# Shaping a nanobody against a cupin domain protein

The target is a cupin domain-containing protein from Gammaproteobacteria.

Target sequence: MNNLLTELPENLTGEVFQTIIENKGVKIERITSLGQVTPAGEWYDQPQNEWVLLLQGRARLAFEDGREQSLQPGDHAWLPAHCRHRVSWTDPDQPTLWLAVHWPRPE

Starting nanobody (VHH): EVQLVESGGGLVQPGGSLRLSCAASGRTSSIKAMAWFRQAPGQEREFVAGIRVSSGRTLYADSVRGRFTNSRDNSKNTLYLQMNSLRAEDTAVYYCAASIKDSFFGISNPGKQDYWGQGTLVTVSS

This is the structural model for those sequences.
Amino acid sequence: MNNLLTELPENLTGEVFQTIIENKGVKIERITSLGQVTPAGEWYDQPQNEWVLLLQGRARLAFEDGREQSLQPGDHAWLPAHCRHRVSWTDPDQPTLWLAVHWPRPE
Amino acid sequence: EVQLVESGGGLVQPGGSLRLSCAASGRTSSIKAMAWFRQAPGQEREFVAGIRVSSGRTLYADSVRGRFTNSRDNSKNTLYLQMNSLRAEDTAVYYCAASIKDSFFGISNPGKQDYWGQGTLVTVSS
Repeated sequence: MNNLLTELPENLTGEVFQTIIENKGVKIERITSLGQVTPAGEWYDQPQNEWVLLLQGRARLAFEDGREQSLQPGDHAWLPAHCRHRVSWTDPDQPTLWLAVHWPRPE
Repeated sequence: EVQLVESGGGLVQPGGSLRLSCAASGRTSSIKAMAWFRQAPGQEREFVAGIRVSSGRTLYADSVRGRFTNSRDNSKNTLYLQMNSLRAEDTAVYYCAASIKDSFFGISNPGKQDYWGQGTLVTVSS
């Protein structure tokens, strides 16, 4: 797929992850949501660095210290290794598209 | 045609530690995610921790946060669960699960897993 804003998944009953490029430990993926959130009582905590860019829609991230970050198209967030976070909201009325980049933590 | 075999369960005192292993064999290149679930008698199967193979993205249930560490050795196709500070409520049969789908399904949803192991019993008792 050449345009990340098109060819959206037909079924969005859950988050859909699509690999764009994977090379030498770096992975770039599109994530598509329609109102899905990290389920209550669950948290991401991962060993890789992650950077996310919101391409379309709206979302909110929540962090372990209680901080929240709302995102609109063009907004981005850096999620360093072991930064505990969750997706606390995504817009249920339209698809939310994310570009996610993962890379290994430097030694 | 993926097979999952858990090991490492046993009897341990409260505050103790155990390390579970889940060895994957067969068509392991098709695996997109692996997870640990647990089930106590009379309870529904509960998500513990999960990892997406491609990114290493890792998700934990809040009940095990800070006590359990989920990791995967890609070269051995083996998923590990390091369990520290064990409590009586951690007593359960622990199941390894794997999914080959990355589209509709959450890693923490037991109904969305494609393969399951036989389970390994963990008992936390004085």

Residues are numbered sequentially along each chain, not by an antibody scheme. Structures and binding changes alike are computed rather than measured, reflecting how a model rates each predicted interface.

The starting nanobody lies with CDR2 and the neighbouring framework along target residues G41 to D45. Its T58, Y60 and D62 pair backbone to backbone with this stretch, while its L59 rests on target E42, W43 and Y44. The binder's arginines meet target glutamates: R52 pairs with E29, R57 with E29 and E50, and R65 with E64. From CDR3, D102 touches target F17 and S108 hydrogen-bonds to target E42.

Each candidate adds substitutions to the current lead, initially this starting design.

## 1. What does S54Y + G56N + R57A do in CDR2?

Result: The modelled interaction gets weaker, and the nanobody cannot be placed reliably. Binder S54 and G56 only graze the target in the lead, but R57 forms salt bridges with target E29 and E50. Alanine can reach neither, making it the likeliest cause. The starting design stays.

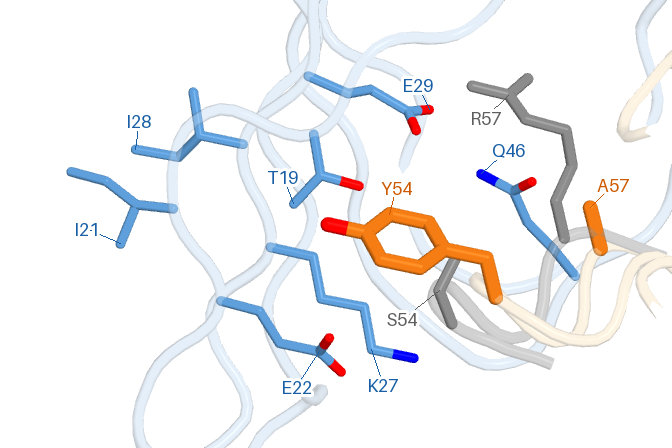
R57A and S54Y near target K27, E29 and Q46, with old side chains gray, new ones orange and target residues blue. These views use one predicted model apiece and draw its polar contacts as dashes; the discussion ignores those that don't recur across predictions.

## 2. How does R57Y + L59E fare in the same loop?

Result: Predicted affinity falls sharply, with no dependable pose. Tyrosine keeps bulk at binder position 57 but lacks the positive charge. Glutamate replaces a leucine that lies on target W43 and Y44, and brings negative charge near target E42. Either could do harm, and neither is kept.

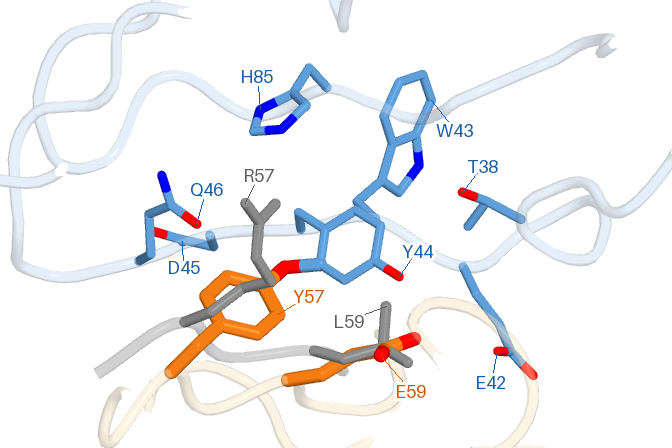
R57Y and L59E beside target E42, W43, Y44 and Q46.

## 3. What about R52Q + S103Y, in CDR2 and CDR3?

Result: Predicted binding is essentially unchanged. Binder Q52 still rests on target F17 but gives up the salt bridge to target E29, while Y103 settles against target G14, which serine only brushed. That bridge appears dispensable, unless the tyrosine offsets its loss. The current lead remains.

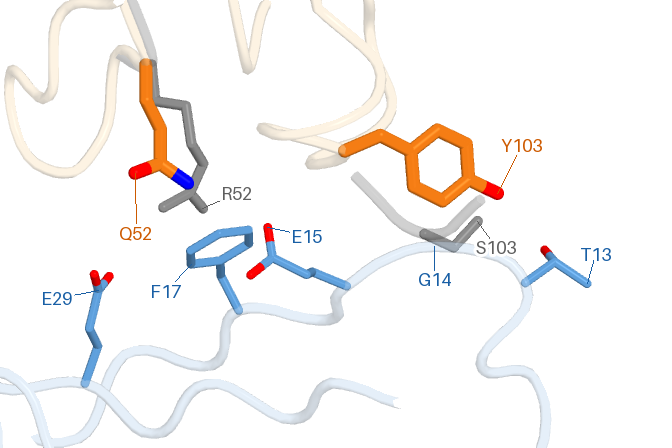
S103Y and R52Q near target G14, F17 and E29, with the old binder laid onto the new pose.

## 4. What follows from R57K + D102G?

Result: The modelled interaction holds steady. Binder K57 loses target E29 and H102, but keeps the salt bridge to E50 and the packing on Y44, and hydrogen-bonds to target H85. Binder G102 largely lets go of target F17. A long, positive side chain seems sufficient at position 57, though the candidate is not adopted.

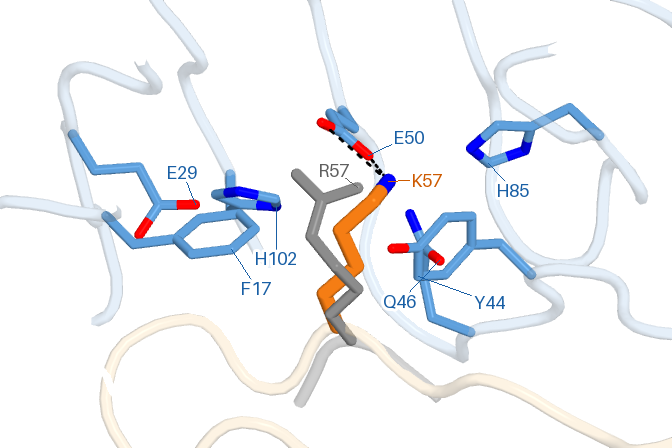
R57K among target E29, Y44, E50, H85 and H102.

## 5. Where does R52S + S103Y + F105H lead?

Result: This candidate is predicted to bind much worse and is set aside. Serine is too short for binder R52's contacts with target F17 and E29, while the CDR3 substitutions alter residues that only skim target G14 and E15. Without a trustworthy pose, the cause stays open.

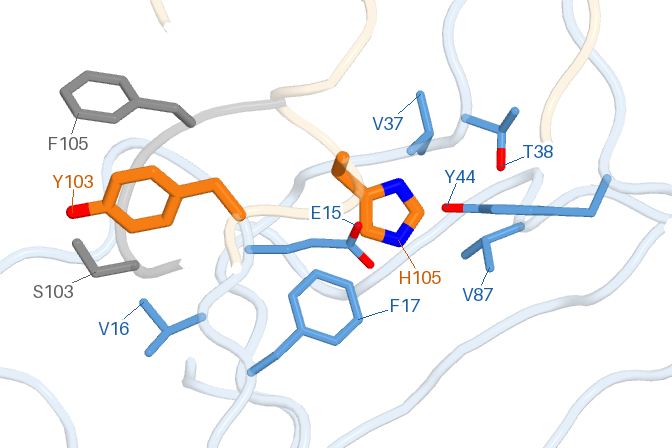
F105H and S103Y near target E15, F17 and Y44, with the variant laid onto the earlier design's pose.

## 6. How does R52Y + T58L + S108N compare?

Result: Predicted affinity drops steeply, and the placement is uncertain. Binder R52 loses the charge facing target E29, and S108's hydrogen bond to target E42 may not survive a longer side chain. T58 binds target D45 through its backbone, which leucine could in principle also do. None is isolated, and none is kept.

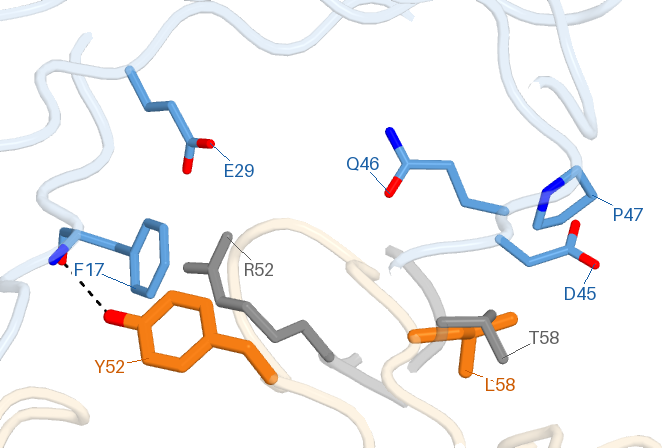
T58L and R52Y near target F17, E29, D45 and Q46.

## 7. What happens with G56D + R57M + L59F in CDR2?

Result: The modelled interaction gets far weaker, leaving no settled pose and the lead unchanged. Methionine is long and flexible but cannot form binder R57's salt bridges. Aspartate adds negative charge near an acidic patch, and phenylalanine may crowd target W43 and Y44.

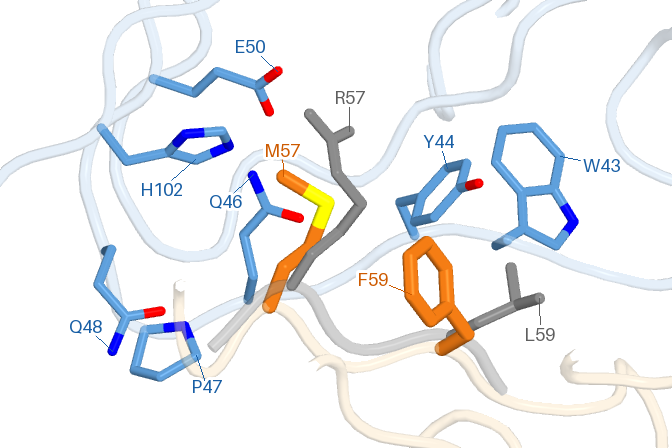
R57M and L59F near target W43, Y44 and E50, with the variant laid onto the earlier design's pose.

## 8. What is the effect of S55N + G56T + S103P?

Result: Predicted affinity falls, and the candidate is dropped. Binder S55 sits against target H102, where asparagine needs more room, and proline restricts the CDR3 backbone near target E15. The pose is too uncertain to show what any of these, including T56, does.

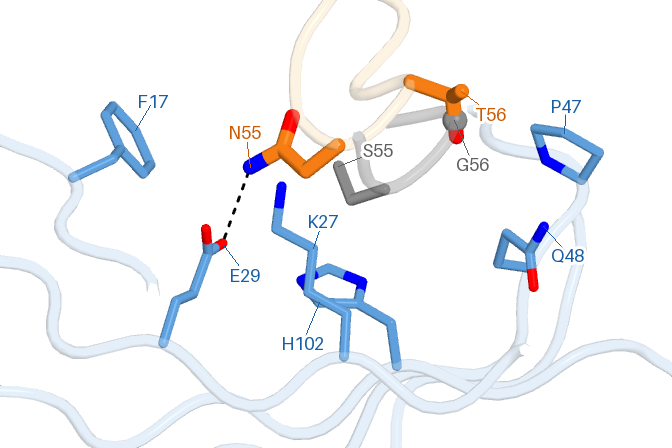
S55N and G56T near target K27, E29, Q48 and H102.

## 9. What does S55A + G56T do?

Result: The modelled interaction gets stronger, making this the current lead. Where glycine offered almost nothing, binder T56 nestles against target K27, E29 and H102, with backbone hydrogen bonds involving target Q46 and H102. Binder A55 withdraws from that histidine, R57 loses its bridge to target E29, and CDR3 draws closer to target G14 and E15.

Threonine plausibly fills an empty spot. Candidate 8 shares it, so that setback points to S55N or S103P.

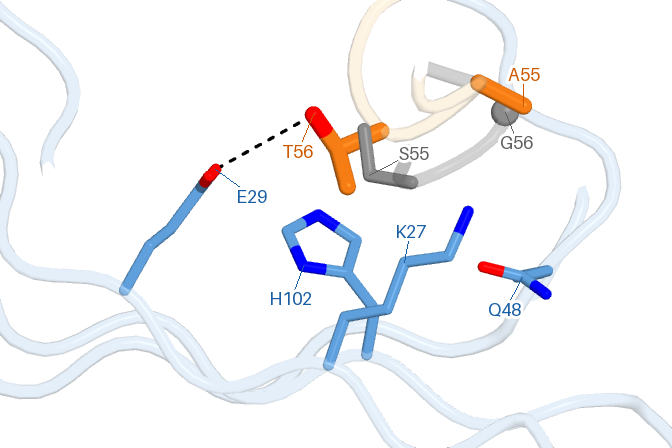
G56T and S55A beside target K27, E29, Q48 and H102.

## 10. How does the current lead respond to R52Y + L59V + F105Y?

Result: It is predicted to bind far worse, with no clear placement, so all are discarded. Valine shortens binder L59's reach over target W43 and Y44, and Y105 adds a hydroxyl to a ring lying on target G14 and Q36. R52Y also appears in candidate 6, making it suspect without proving the case.

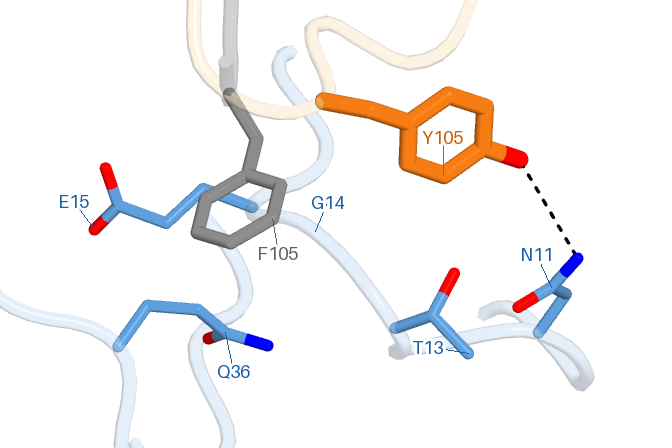
F105Y near target G14, E15 and Q36.

## 11. What comes of T56L + S103K?

Result: Predicted affinity falls, and the lead stands. Binder L56 loses threonine's hold on target K27, E29 and H102, suggesting that this spot suits a compact, polar residue. K103 trades a hydrogen bond to target E15's backbone for contact with target N11 and V16. Binder R57 regains target E29, but that does not compensate.

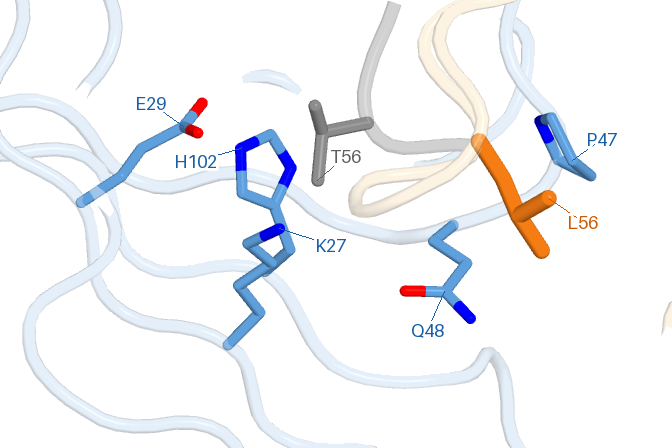
T56L near target K27, E29, P47 and H102.

## 12. What changes with T58Q + S103Y + F105I?

Result: The candidate is predicted to bind better and becomes the current lead. Binder Q58 preserves the backbone bond to target D45 and extends its packing from Q46 to P47. Y103 exchanges serine's hydrogen bond for contact with target G14, while I105 lies against target E15, Q36 and V37. Broader packing may explain the gain, though no single substitution can claim it.

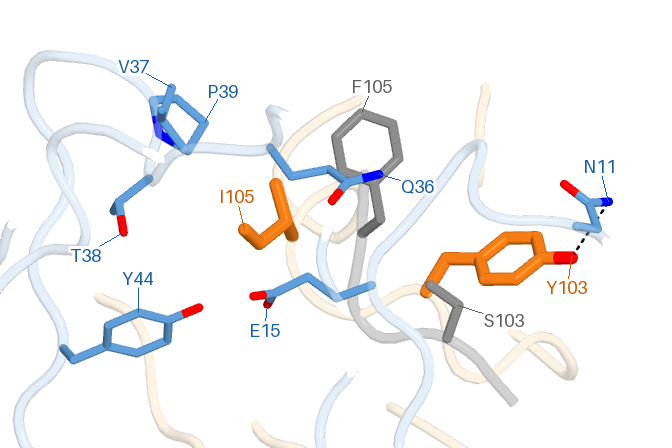
F105I and S103Y near target E15, Q36, V37 and Y44.

## 13. What if T56G + Q58T + Y103S restores starting residues?

Result: The modelled interaction weakens greatly, so the reversions are rejected. Binder G56 vacates the spot by target K27, E29 and H102, T58 no longer reaches target P47, and S103 leaves target G14. Binder A55 and I105 cannot sustain the predicted gains on their own.

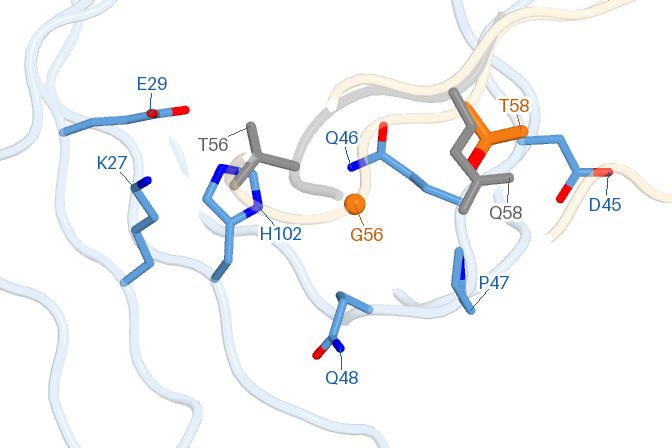
Q58T and T56G near target K27, E29, P47 and H102.

## 14. And with T56G + Q58T + I105F?

Result: Predicted affinity again falls a long way, and the lead is retained. The same CDR2 contacts disappear, and binder F105 keeps target Q36 but not E15 or V37. With Y103 present this time, the shared loss of T56 and Q58 is the simplest explanation for both outcomes.

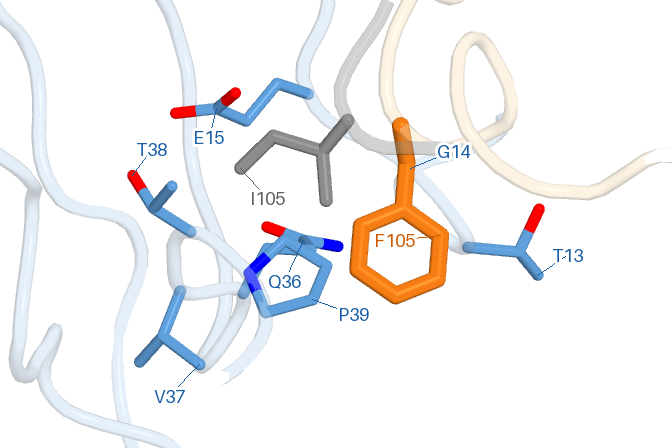
I105F near target E15, Q36 and V37.

## 15. How does R52S + I105H fare?

Result: Predicted affinity rises, giving a new current lead. Binder S52 makes no lasting target contact, and H105 shifts to target G14. Binder R57 takes over the salt bridge to target E29 as T56 releases that residue, and also hydrogen-bonds to target Q46. Binder S54 now hydrogen-bonds to target K27.

Removing one arginine may let its neighbour settle in. S52, Y103 and H105 are the very combination that fares badly in candidate 5, so their value appears to depend on having A55, T56 and Q58 alongside, singly or together.

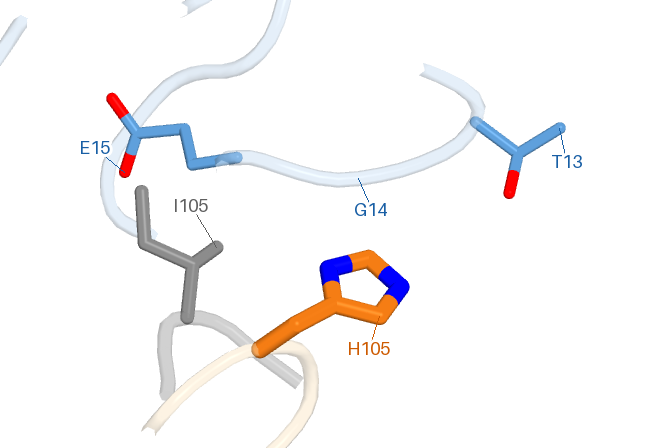
I105H beside target T13, G14 and E15, with the old binder laid onto the new pose.

## 16. What does S54L + Q58R do in CDR2?

Result: The modelled interaction becomes much weaker, and neither is kept. Leucine cannot make binder S54's hydrogen bond to target K27. R58 retains glutamine's contacts with target D45 and P47, but neighbouring R57 loses its bond to target Q46. These polar losses may contribute, though they hardly explain so large a drop.

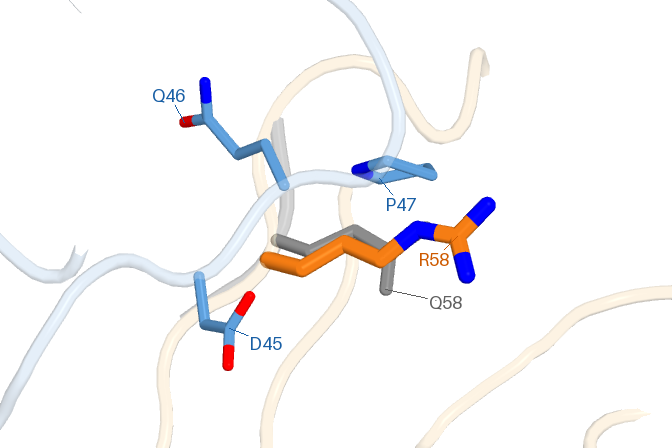
Q58R beside target D45, Q46 and P47.

## 17. What about L59D + S108G, in CDR2 and CDR3?

Result: This candidate is predicted to bind far worse and has no reliable pose. Both binder positions face target E42: aspartate swaps nonpolar packing for a probably repulsive charge, and glycine removes the hydroxyl that bonds to it. The lead stays.

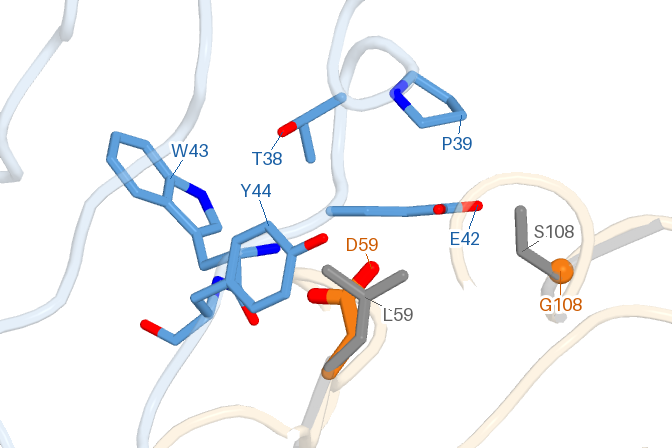
L59D and S108G near target E42, W43 and Y44, with the variant laid onto the earlier design's pose.

## 18. What happens with S54A + T56I + R57I in CDR2?

Result: Predicted affinity plunges, the pose is unresolved, and the lead is unchanged. All these binder positions turn nonpolar, removing the groups that bond to target K27, E29 and E50. The outcome fits every other uncharged replacement of R57, although the lost hydroxyls may also matter.

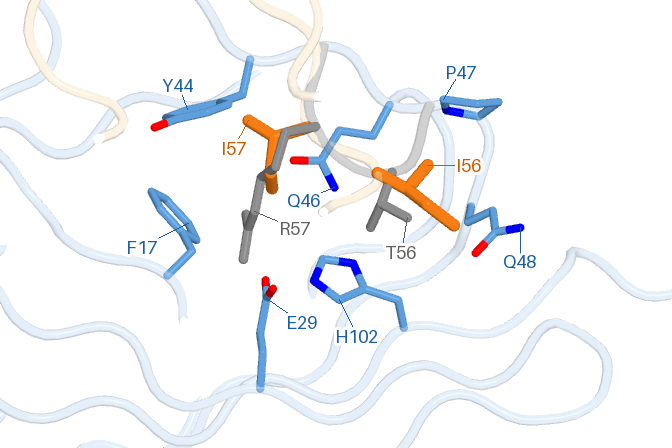
R57I and T56I among target F17, E29, Q46 and H102.

## 19. How does S54H + S108F compare?

Result: The modelled interaction is far weaker, with no credible placement, and the pair is discarded. In the lead, these binder serines hydrogen-bond to target K27 and E42. Bulky rings probably disturb such close polar contacts, and phenylalanine has no hydroxyl to offer.

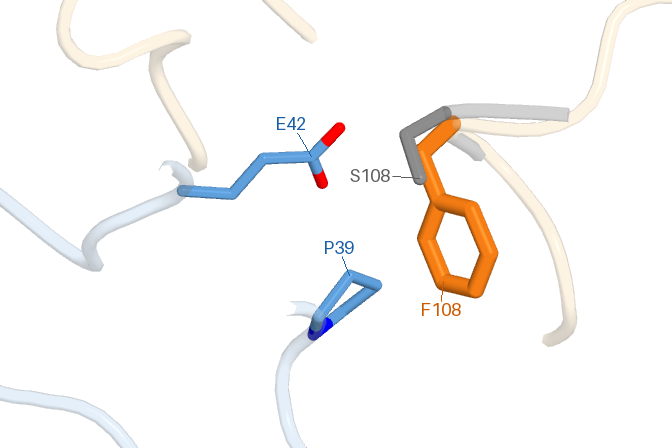
S108F beside target P39 and E42.

## Which design comes out best?

Candidate 15 does, carrying R52S + S55A + G56T + T58Q + S103Y + F105H relative to the start. It is predicted to bind far better, with a confidently modelled interface.

Final sequence: EVQLVESGGGLVQPGGSLRLSCAASGRTSSIKAMAWFRQAPGQEREFVAGISVSATRQLYADSVRGRFTNSRDNSKNTLYLQMNSLRAEDTAVYYCAASIKDYFHGISNPGKQDYWGQGTLVTVSS

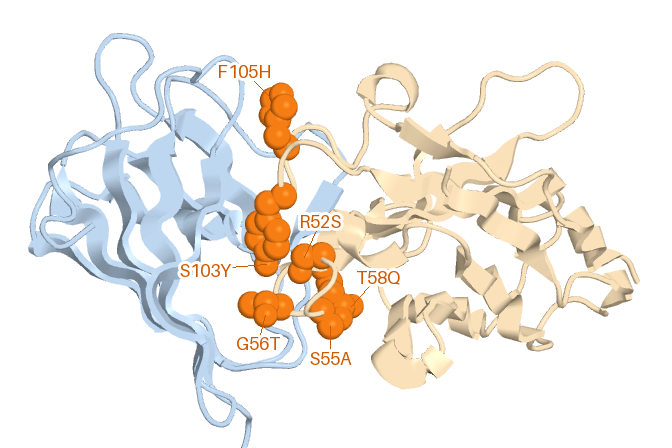
The whole final complex, with the target pale blue, the binder pale orange and side chains that differ from the start as orange spheres.

## What does this target want from a binder?

The predictions favor a binder whose positions 58, 60 and 62 pair with the target's backbone from G41 to D45, with leucine at 59 covering target E42, W43 and Y44. At position 57 they favor a long, positive side chain reaching target E50: arginine, or lysine in the starting context.

Around this core, the preferred binder residues are a compact threonine at 56 against target K27 and H102, glutamine at 58 reaching target P47, and serines at 54 and 108 bonding to target K27 and E42. In the final model, CDR3's Y103 and F104 cover target F17, and H105 rests on target G14. Small residues at binder positions 52 and 55 suit this arrangement.

The predictions argue against neutralizing binder position 57, replacing L59 (especially with an acid), putting glycine or large nonpolar residues at 56, or losing the serines at 54 and 108. Because substitutions always come in groups, these preferences are inferences, and a set that lowers predicted affinity in one setting can belong to the best design in another.